# Swaps in a minibinder against a ferritin-like diiron protein

The target is a ferritin-like diiron domain-containing protein from Mycoplasmatota.

Target sequence: MTHFSKLMYIWSREEVEHSLKMFDYLKSRDSWAKSNSLMLPKPLESNEPRTILESITEYQRTVSDSYYEIAEQALLEKDFATYNFLKFFIEDQIQEEKKCTDINDAFRLSKDYLRVDKRIEEICKEYHGEDHGNHGHK

Starting binder sequence: MTEEEQREEFRELAEEAIEEAEEMLEVVEEAIEEADDSDGDDDDDLEELVFELVKPSFNKSARALSILLTALRSALQ

Here is the predicted structure of the unmutated complex.
């Protein structure tokens, strides 16, 4: 599945970029964790593409919920800098959750992974114009 | 351990995970660029290399982001 592998590369690269932006933001605010309850995501361990996609979809939902919760708290405390910082992440998550939904539908409708992989190429092309605009902005 | 030492340890854990993920992706990116220069006989090998490296890279960066979101949430409380 060539297009699924390319999509995995794109997702991994985006996660690194998001982690770097978050790291830099916390450094600029001198804000670091003292939390007793660190919840780590389940690692991707399977080689089965449907299983991997299900795991990524769950992870993306968890990340979106975290962004929404933190953004709500930032507004309550009038931390407009943090709210504005998270806005770009929230907008990106809307696109990623839609993409995950479309790819999950492709796996649901066909057990032929060659057909699913071709559908993944089509889905990624549909989102390319939208991602291009987001990539050009910070 | 002091609070500053705990914060520094947490920061270092996130930074290390990001650096490891970046290193894995740099290998993938170089392999992709080399394959673009060839006639494509290496597509199956490239697909396997990309797949085997992007999963651990994603796992490292996902871990880092979860740590960082925890830190940001705590800072607002």

Nothing here is measured in the laboratory: all structures and effects on binding are computed predictions.

## Trial 1: L68K

L68, on the binder's second helix, rests against target S19, M22, F23, L26 and W32, and this swap makes it a lysine. Predicted binding moves sharply downward, and the starting design stays.

K68 still reaches target S19, M22 and F23 but loses L26 and W32. Farther along the helix, binder V54 and F58 lose their contacts with target S12. The likely cost is placing a charge in a largely hydrophobic patch with no acidic partner.

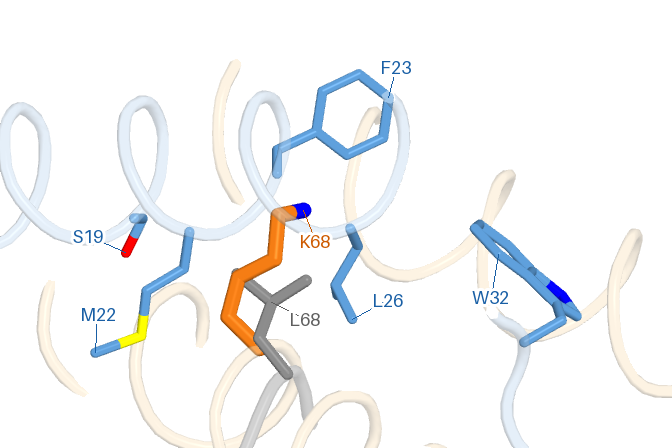
L68K among target S19, M22, F23, L26 and W32, with the old side chain in gray, the new one in orange and target residues in blue. Dashes in these pictures mark polar contacts in a single prediction; a bond that most other predictions lack is treated as absent in the text.

## Trial 2: F58G

Glycine replaces F58, a second-helix residue whose ring lies against target S12, E15, L44, I56 and Y59. For the modelled complex, this is a strongly affinity-reducing change, and F58 is retained.

The variant cannot be placed on the target with confidence, so its contacts are unknown. Removing the ring probably empties a well-filled pocket, and glycine may also loosen the helix.

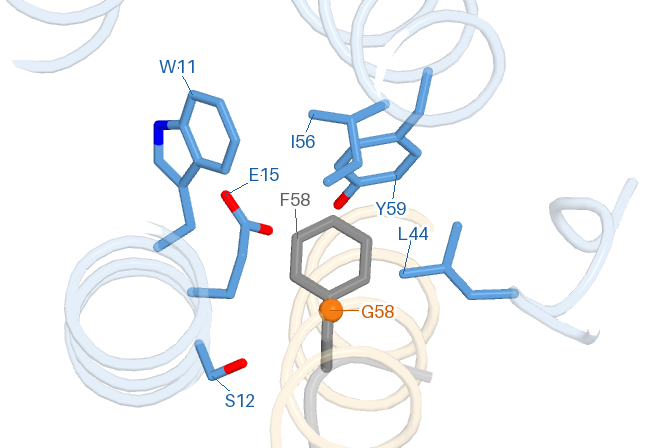
F58G laid onto the earlier design's pose, with target W11, S12, E15, L44, I56 and Y59.

## Trial 3: A71I

A71, on the second helix, touches target W32 with its single methyl group. With isoleucine in its place, the computed affinity declines steeply, and the swap is dropped.

No reliable bound arrangement emerges. The space beside target W32 may be too tight for a larger, branched side chain, which would hold the helix away from the surface.

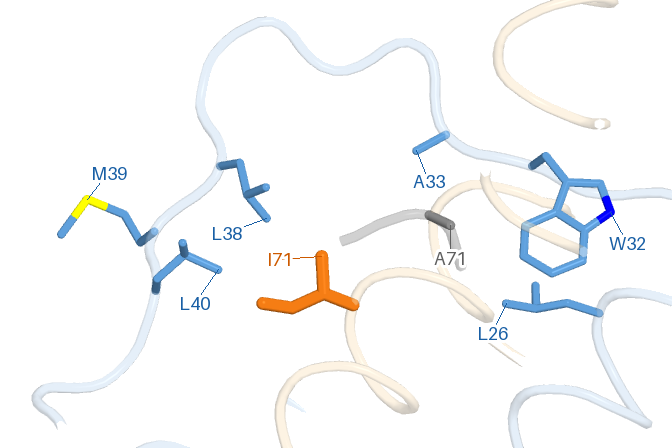
A71I laid onto the earlier design's pose, near target L26, W32, A33 and L38.

## Trial 4: A21W

On the binder's first helix, A21 only grazes target V16. The tryptophan variant shows a predicted loss in affinity, so alanine stays.

W21 lies against target R13 and V16, and contacts change along the helix. Binder R7 gains a salt bridge to target D30, among other additions, while binder R11, E15 and I18 lose target W32, F23 and S19, respectively. The bulky ring seems to disturb a fit that is worth more than the added contacts.

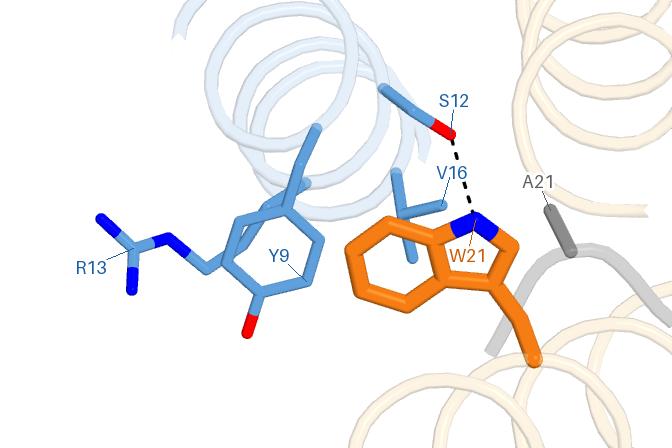
A21W beside target Y9, S12, R13 and V16.

## Trial 5: S61T

This swap adds a methyl group to S61, a second-helix residue that touches target E15 and V16 and hydrogen-bonds through its backbone to target S19. The predicted effect on binding is neutral, and the starting design remains the best so far.

T61 keeps both packing partners but loses the hydrogen bond. Binder L25 also parts from target V16, and binder L65 from target M22. There appears to be room for the methyl, though no benefit from it.

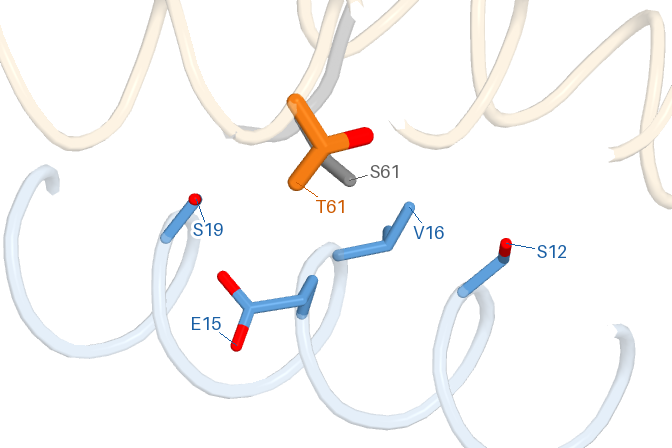
S61T with target S12, E15, V16 and S19.

## Trial 6: V54S

Serine replaces V54, which sits on the second helix against target M8 and Y9, with a backbone hydrogen bond to target S12. Predicted binding moves upward, and V54S is carried forward in the best design so far.

S54 keeps target M8 and the hydrogen bond but gives up Y9. Elsewhere, binder E22 meets target L20, binder E47 packs against target T2, and the backbone of binder L65 bonds to target S19, while binder R11 loses target F23. A smaller, polar side chain may let the helix settle more comfortably on this serine-lined stretch of the target.

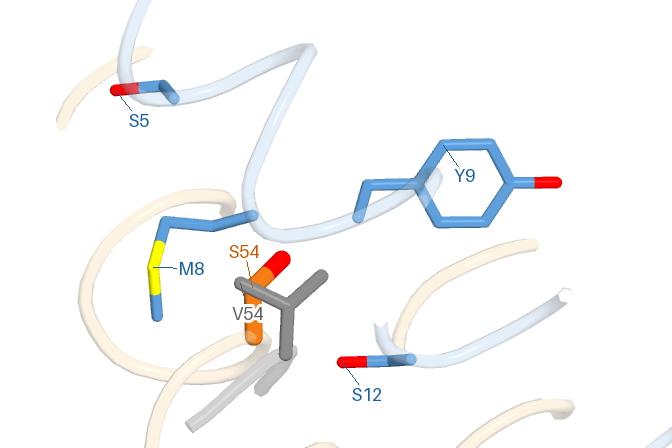
V54S with target S5, M8, Y9 and S12.

## Trial 7: L69Y

In the best design so far, second-helix L69 contacts target Y67 and I70. Making it a tyrosine is predicted to be a strongly affinity-reducing change, and leucine is kept.

Y69 touches only target S66, and the binder shifts on the target. Its first helix loses contacts with target L20, F23 and W32. The longer, rigid ring probably cannot fit where leucine does, and so displaces both helices.

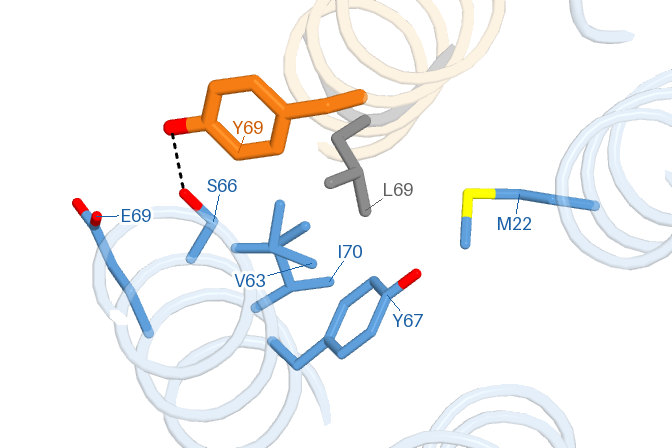
L69Y near target M22, V63, S66, Y67, E69 and I70.

## Trial 8: E29Q

E29, on the first helix, lies against target Y9 and hydrogen-bonds to it. Glutamine preserves the shape while removing the charge. For this variant the predicted affinity holds steady, and the swap is not adopted.

Q29 engages target Y9 in both of the same ways, while binder R11 and E22 regain target F23 and V16, respectively. The negative charge therefore seems dispensable.

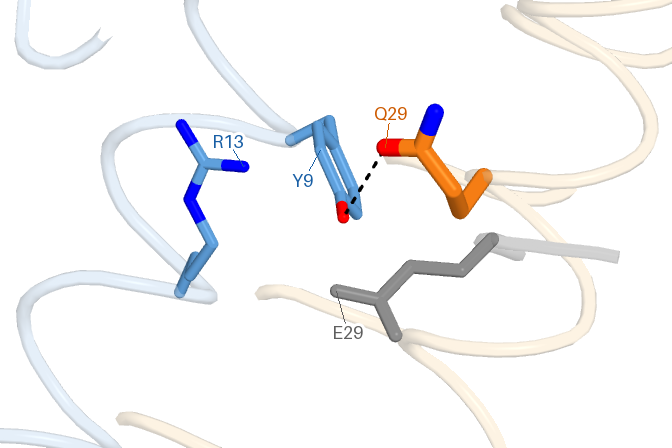
E29Q beside target Y9 and R13.

## Trial 9: E47P

Proline replaces E47, near the start of the second helix, where the glutamate touches target M1 and T2 and hydrogen-bonds to the backbone and side chain of T2. Modelled against the target, the variant shows essentially no change in affinity, and E47 stays.

P47 rests on target T2 and makes a backbone hydrogen bond to target S5. Proline is often tolerated near the beginning of a helix, which may explain why it costs so little here.

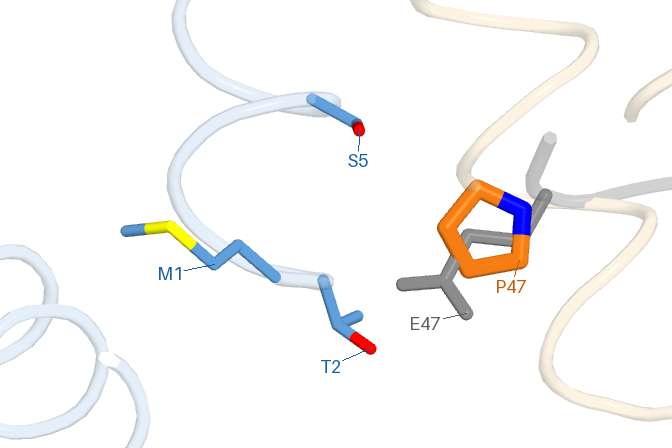
E47P with target M1, T2 and S5.

## Trial 10: E47N

The same binder glutamate, with its contacts to target M1 and T2, now becomes asparagine. The computed effect on binding is neutral, leaving the best design so far unchanged.

N47 touches and hydrogen-bonds to target T2, and its backbone bonds to target S5. With three quite different residues performing alike, this edge of the interface probably depends little on the side chain.

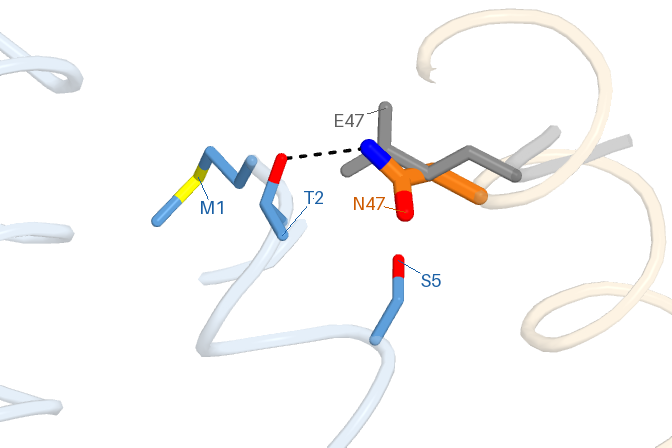
E47N with target M1, T2 and S5.

## Trial 11: S74P

S74, late in the second helix, touches target A33 and is swapped for proline. The predicted direction for binding is steeply downward, so serine stays.

P74 still touches target A33, but binder L76 loses target D79, and distant binder E47 loses part of its hold on target M1 and T2. Proline lacks the amide hydrogen needed this far into a helix, so it probably distorts the last turn.

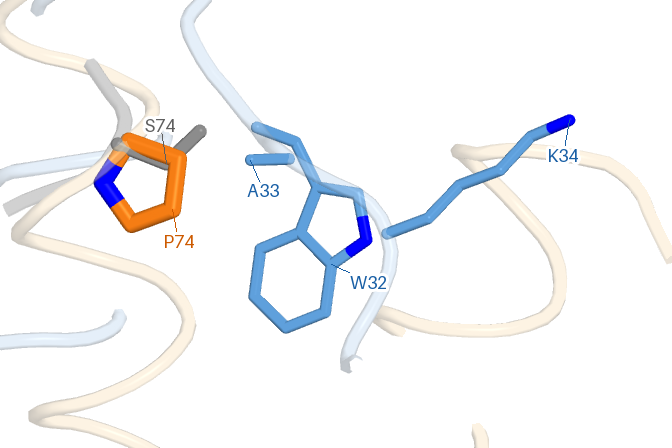
S74P near target W32, A33 and K34.

## Trial 12: R73L

R73, on the second helix, forms a salt bridge with target E69, hydrogen-bonds to target S66 and leans on target I70. In the modelled complex, swapping it for leucine is an affinity-enhancing change. R73L joins V54S in the best design so far.

L73 gives up both polar interactions and packs against target E69 and I70. Binder R11 and A14 pick up target F23, and binder R7 picks up target A33, although binder E22 and E47 shed some contacts. An exposed salt bridge often earns little because water competes for both charges, so compact nonpolar packing beside target I70 may be worth more.

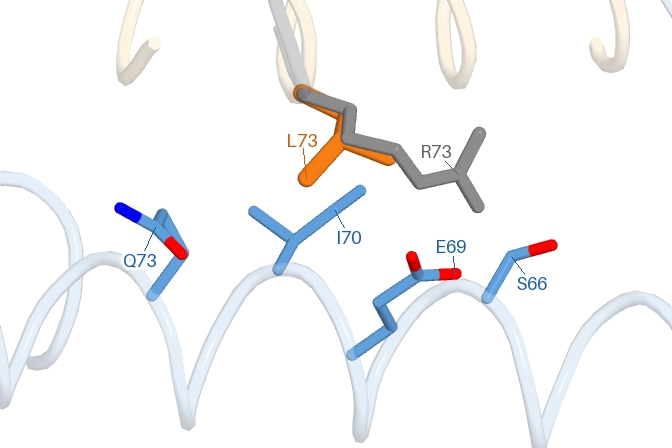
R73L with target S66, E69, I70 and Q73.

## Trial 13: R11K

Lysine replaces first-helix R11, which lies against the rings of target F23 and W32. The expected affinity holds steady, and arginine is retained.

K11 touches the same two rings, and the only loss elsewhere is between binder L65 and target H18. Both residues offer a long aliphatic stem with a positive tip, which probably makes them interchangeable here.

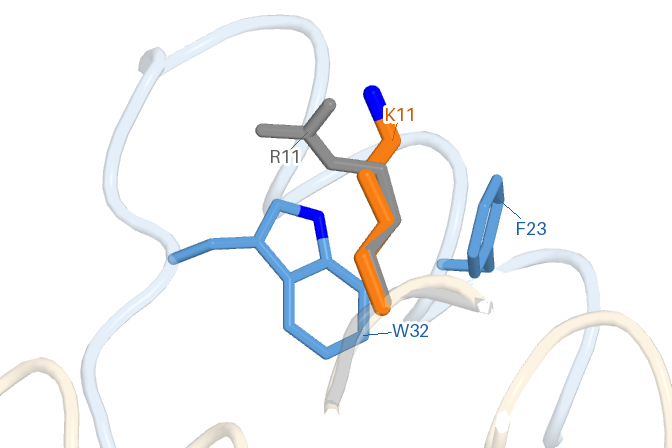
R11K beside target F23 and W32.

## Trial 14: L72Y

L72, on the second helix, sits among target Y25, L26 and I70. The tyrosine variant shows a large predicted loss in affinity and is set aside.

Y72 keeps those partners, adds target M22 and T82, and hydrogen-bonds to T82. Contacts elsewhere are reshuffled, with binder Q6, R7 and F58 losing target K34, A33 and E15, respectively. The local gains do not explain the result, though the ring may crowd a pocket better sized for leucine.

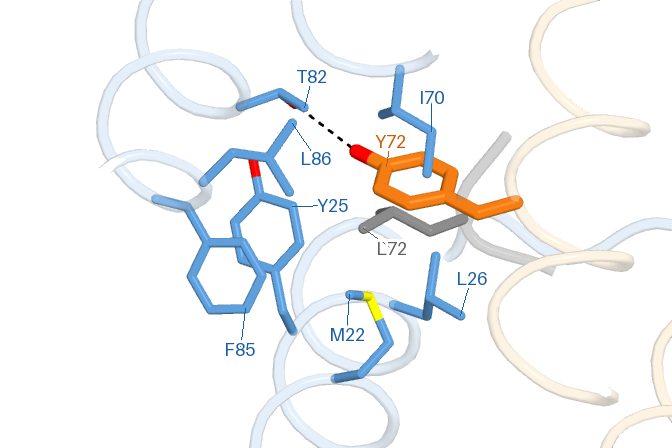
L72Y among target M22, Y25, L26, I70, T82, F85 and L86.

## Trial 15: L25Y

Tyrosine replaces first-helix L25, which spans target Y9, S12, R13 and V16. The predicted effect on binding is neutral, and the swap is not carried forward.

Y25 covers the same residues, and small gains and losses elsewhere include a new hydrogen bond from binder S57 to target S12. This site seems open enough to accept a ring without rewarding it.

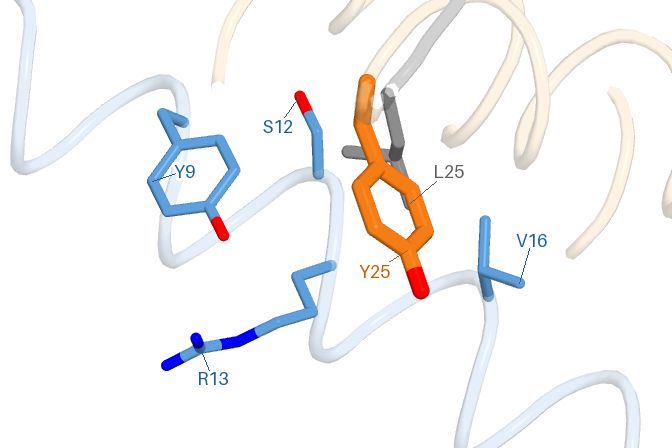
L25Y with target Y9, S12, R13 and V16.

## Trial 16: L69W

Binder L69, which in the best design so far nestles among target M22, V63, S66, Y67 and I70, becomes tryptophan. Computed binding moves far downward, and leucine stays.

The variant has no dependable placement on the target. Together with L69Y, this suggests a pocket that accepts a medium aliphatic side chain but has no room for a large aromatic one.

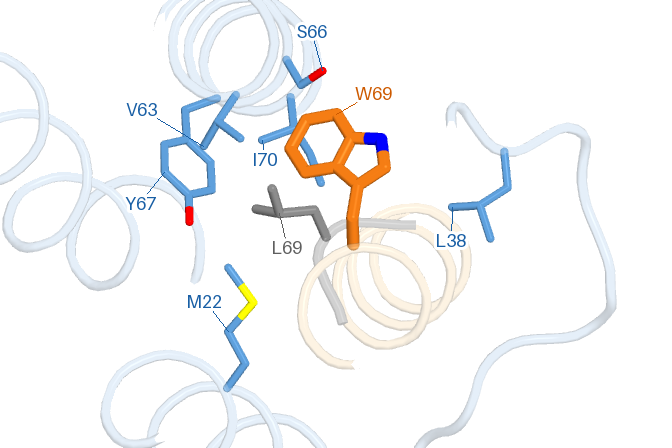
L69W laid onto the earlier design's pose, with target M22, L38, V63, S66, Y67 and I70.

## Trial 17: E29V

Valine replaces first-helix E29, which at this stage lies against target Y9 without a hydrogen bond. For the complex, this is predicted to be a strongly affinity-reducing change, and glutamate is kept.

V29 still touches target Y9, so the local contact does not account for the drop. Some packing is gained elsewhere, but binder D36 loses its salt bridge to target K6, binder S54 its hydrogen bond to the backbone of target S5, and binder A14 its contact with target F23. Since glutamine is tolerated in an earlier trial, valine's short, branched shape and weaker helix preference are likelier causes than the missing charge.

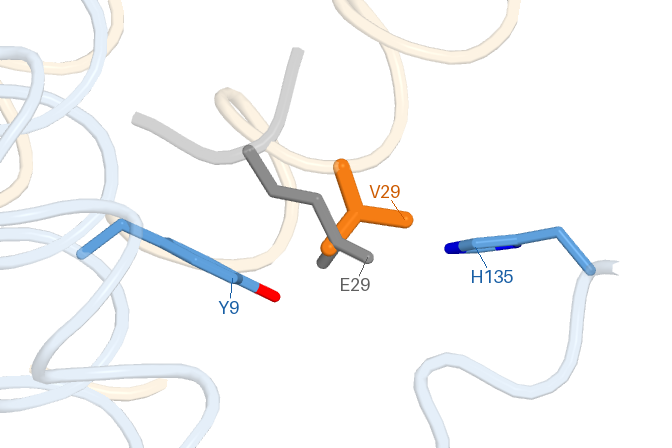
E29V with target Y9 and H135.

## The resulting design: V54S and R73L

The best design overall carries V54S and R73L. It is predicted to bind far better than the starting design, and its interface is modelled with confidence.

Final binder sequence: MTEEEQREEFRELAEEAIEEAEEMLEVVEEAIEEADDSDGDDDDDLEELVFELSKPSFNKSARALSILLTALLSALQ

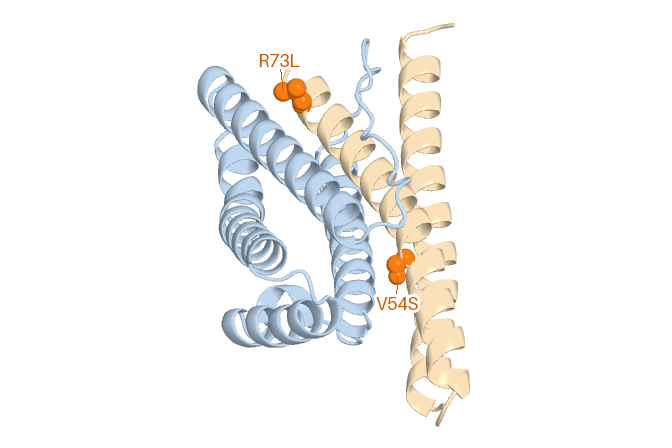
The final complex, with the target in pale blue, the binder in pale orange and the changed side chains, S54 and L73, as orange spheres.

## What this target wants from a binder

The predictions favor a second helix with closely fitted hydrophobic side chains. Binder F58 supplies a ring for the pocket around target L44, I56 and Y59. Leucines at binder 68, 69 and 72 cover the patch formed by target M22, F23, L26, Y67 and I70, and a small alanine at binder 71 suits the approach to target W32. Serine is favored over valine at binder 54, beside target M8, and leucine over arginine at binder 73, beside target I70.

The first helix covers target Y9, V16, F23 and W32 and appears more forgiving. Predicted binding is similar with arginine or lysine at binder 11, leucine or tyrosine at 25, and glutamate or glutamine at 29. On the second helix, position 47 also accepts proline or asparagine, and position 61 accepts threonine.

In the binder, the predictions disfavor stripping the side chain from 58, placing lysine at 68, putting proline at 74 and using valine at 29. They also disfavor extra bulk at 21, 69, 71 and 72, even where the larger residue touches more of the target.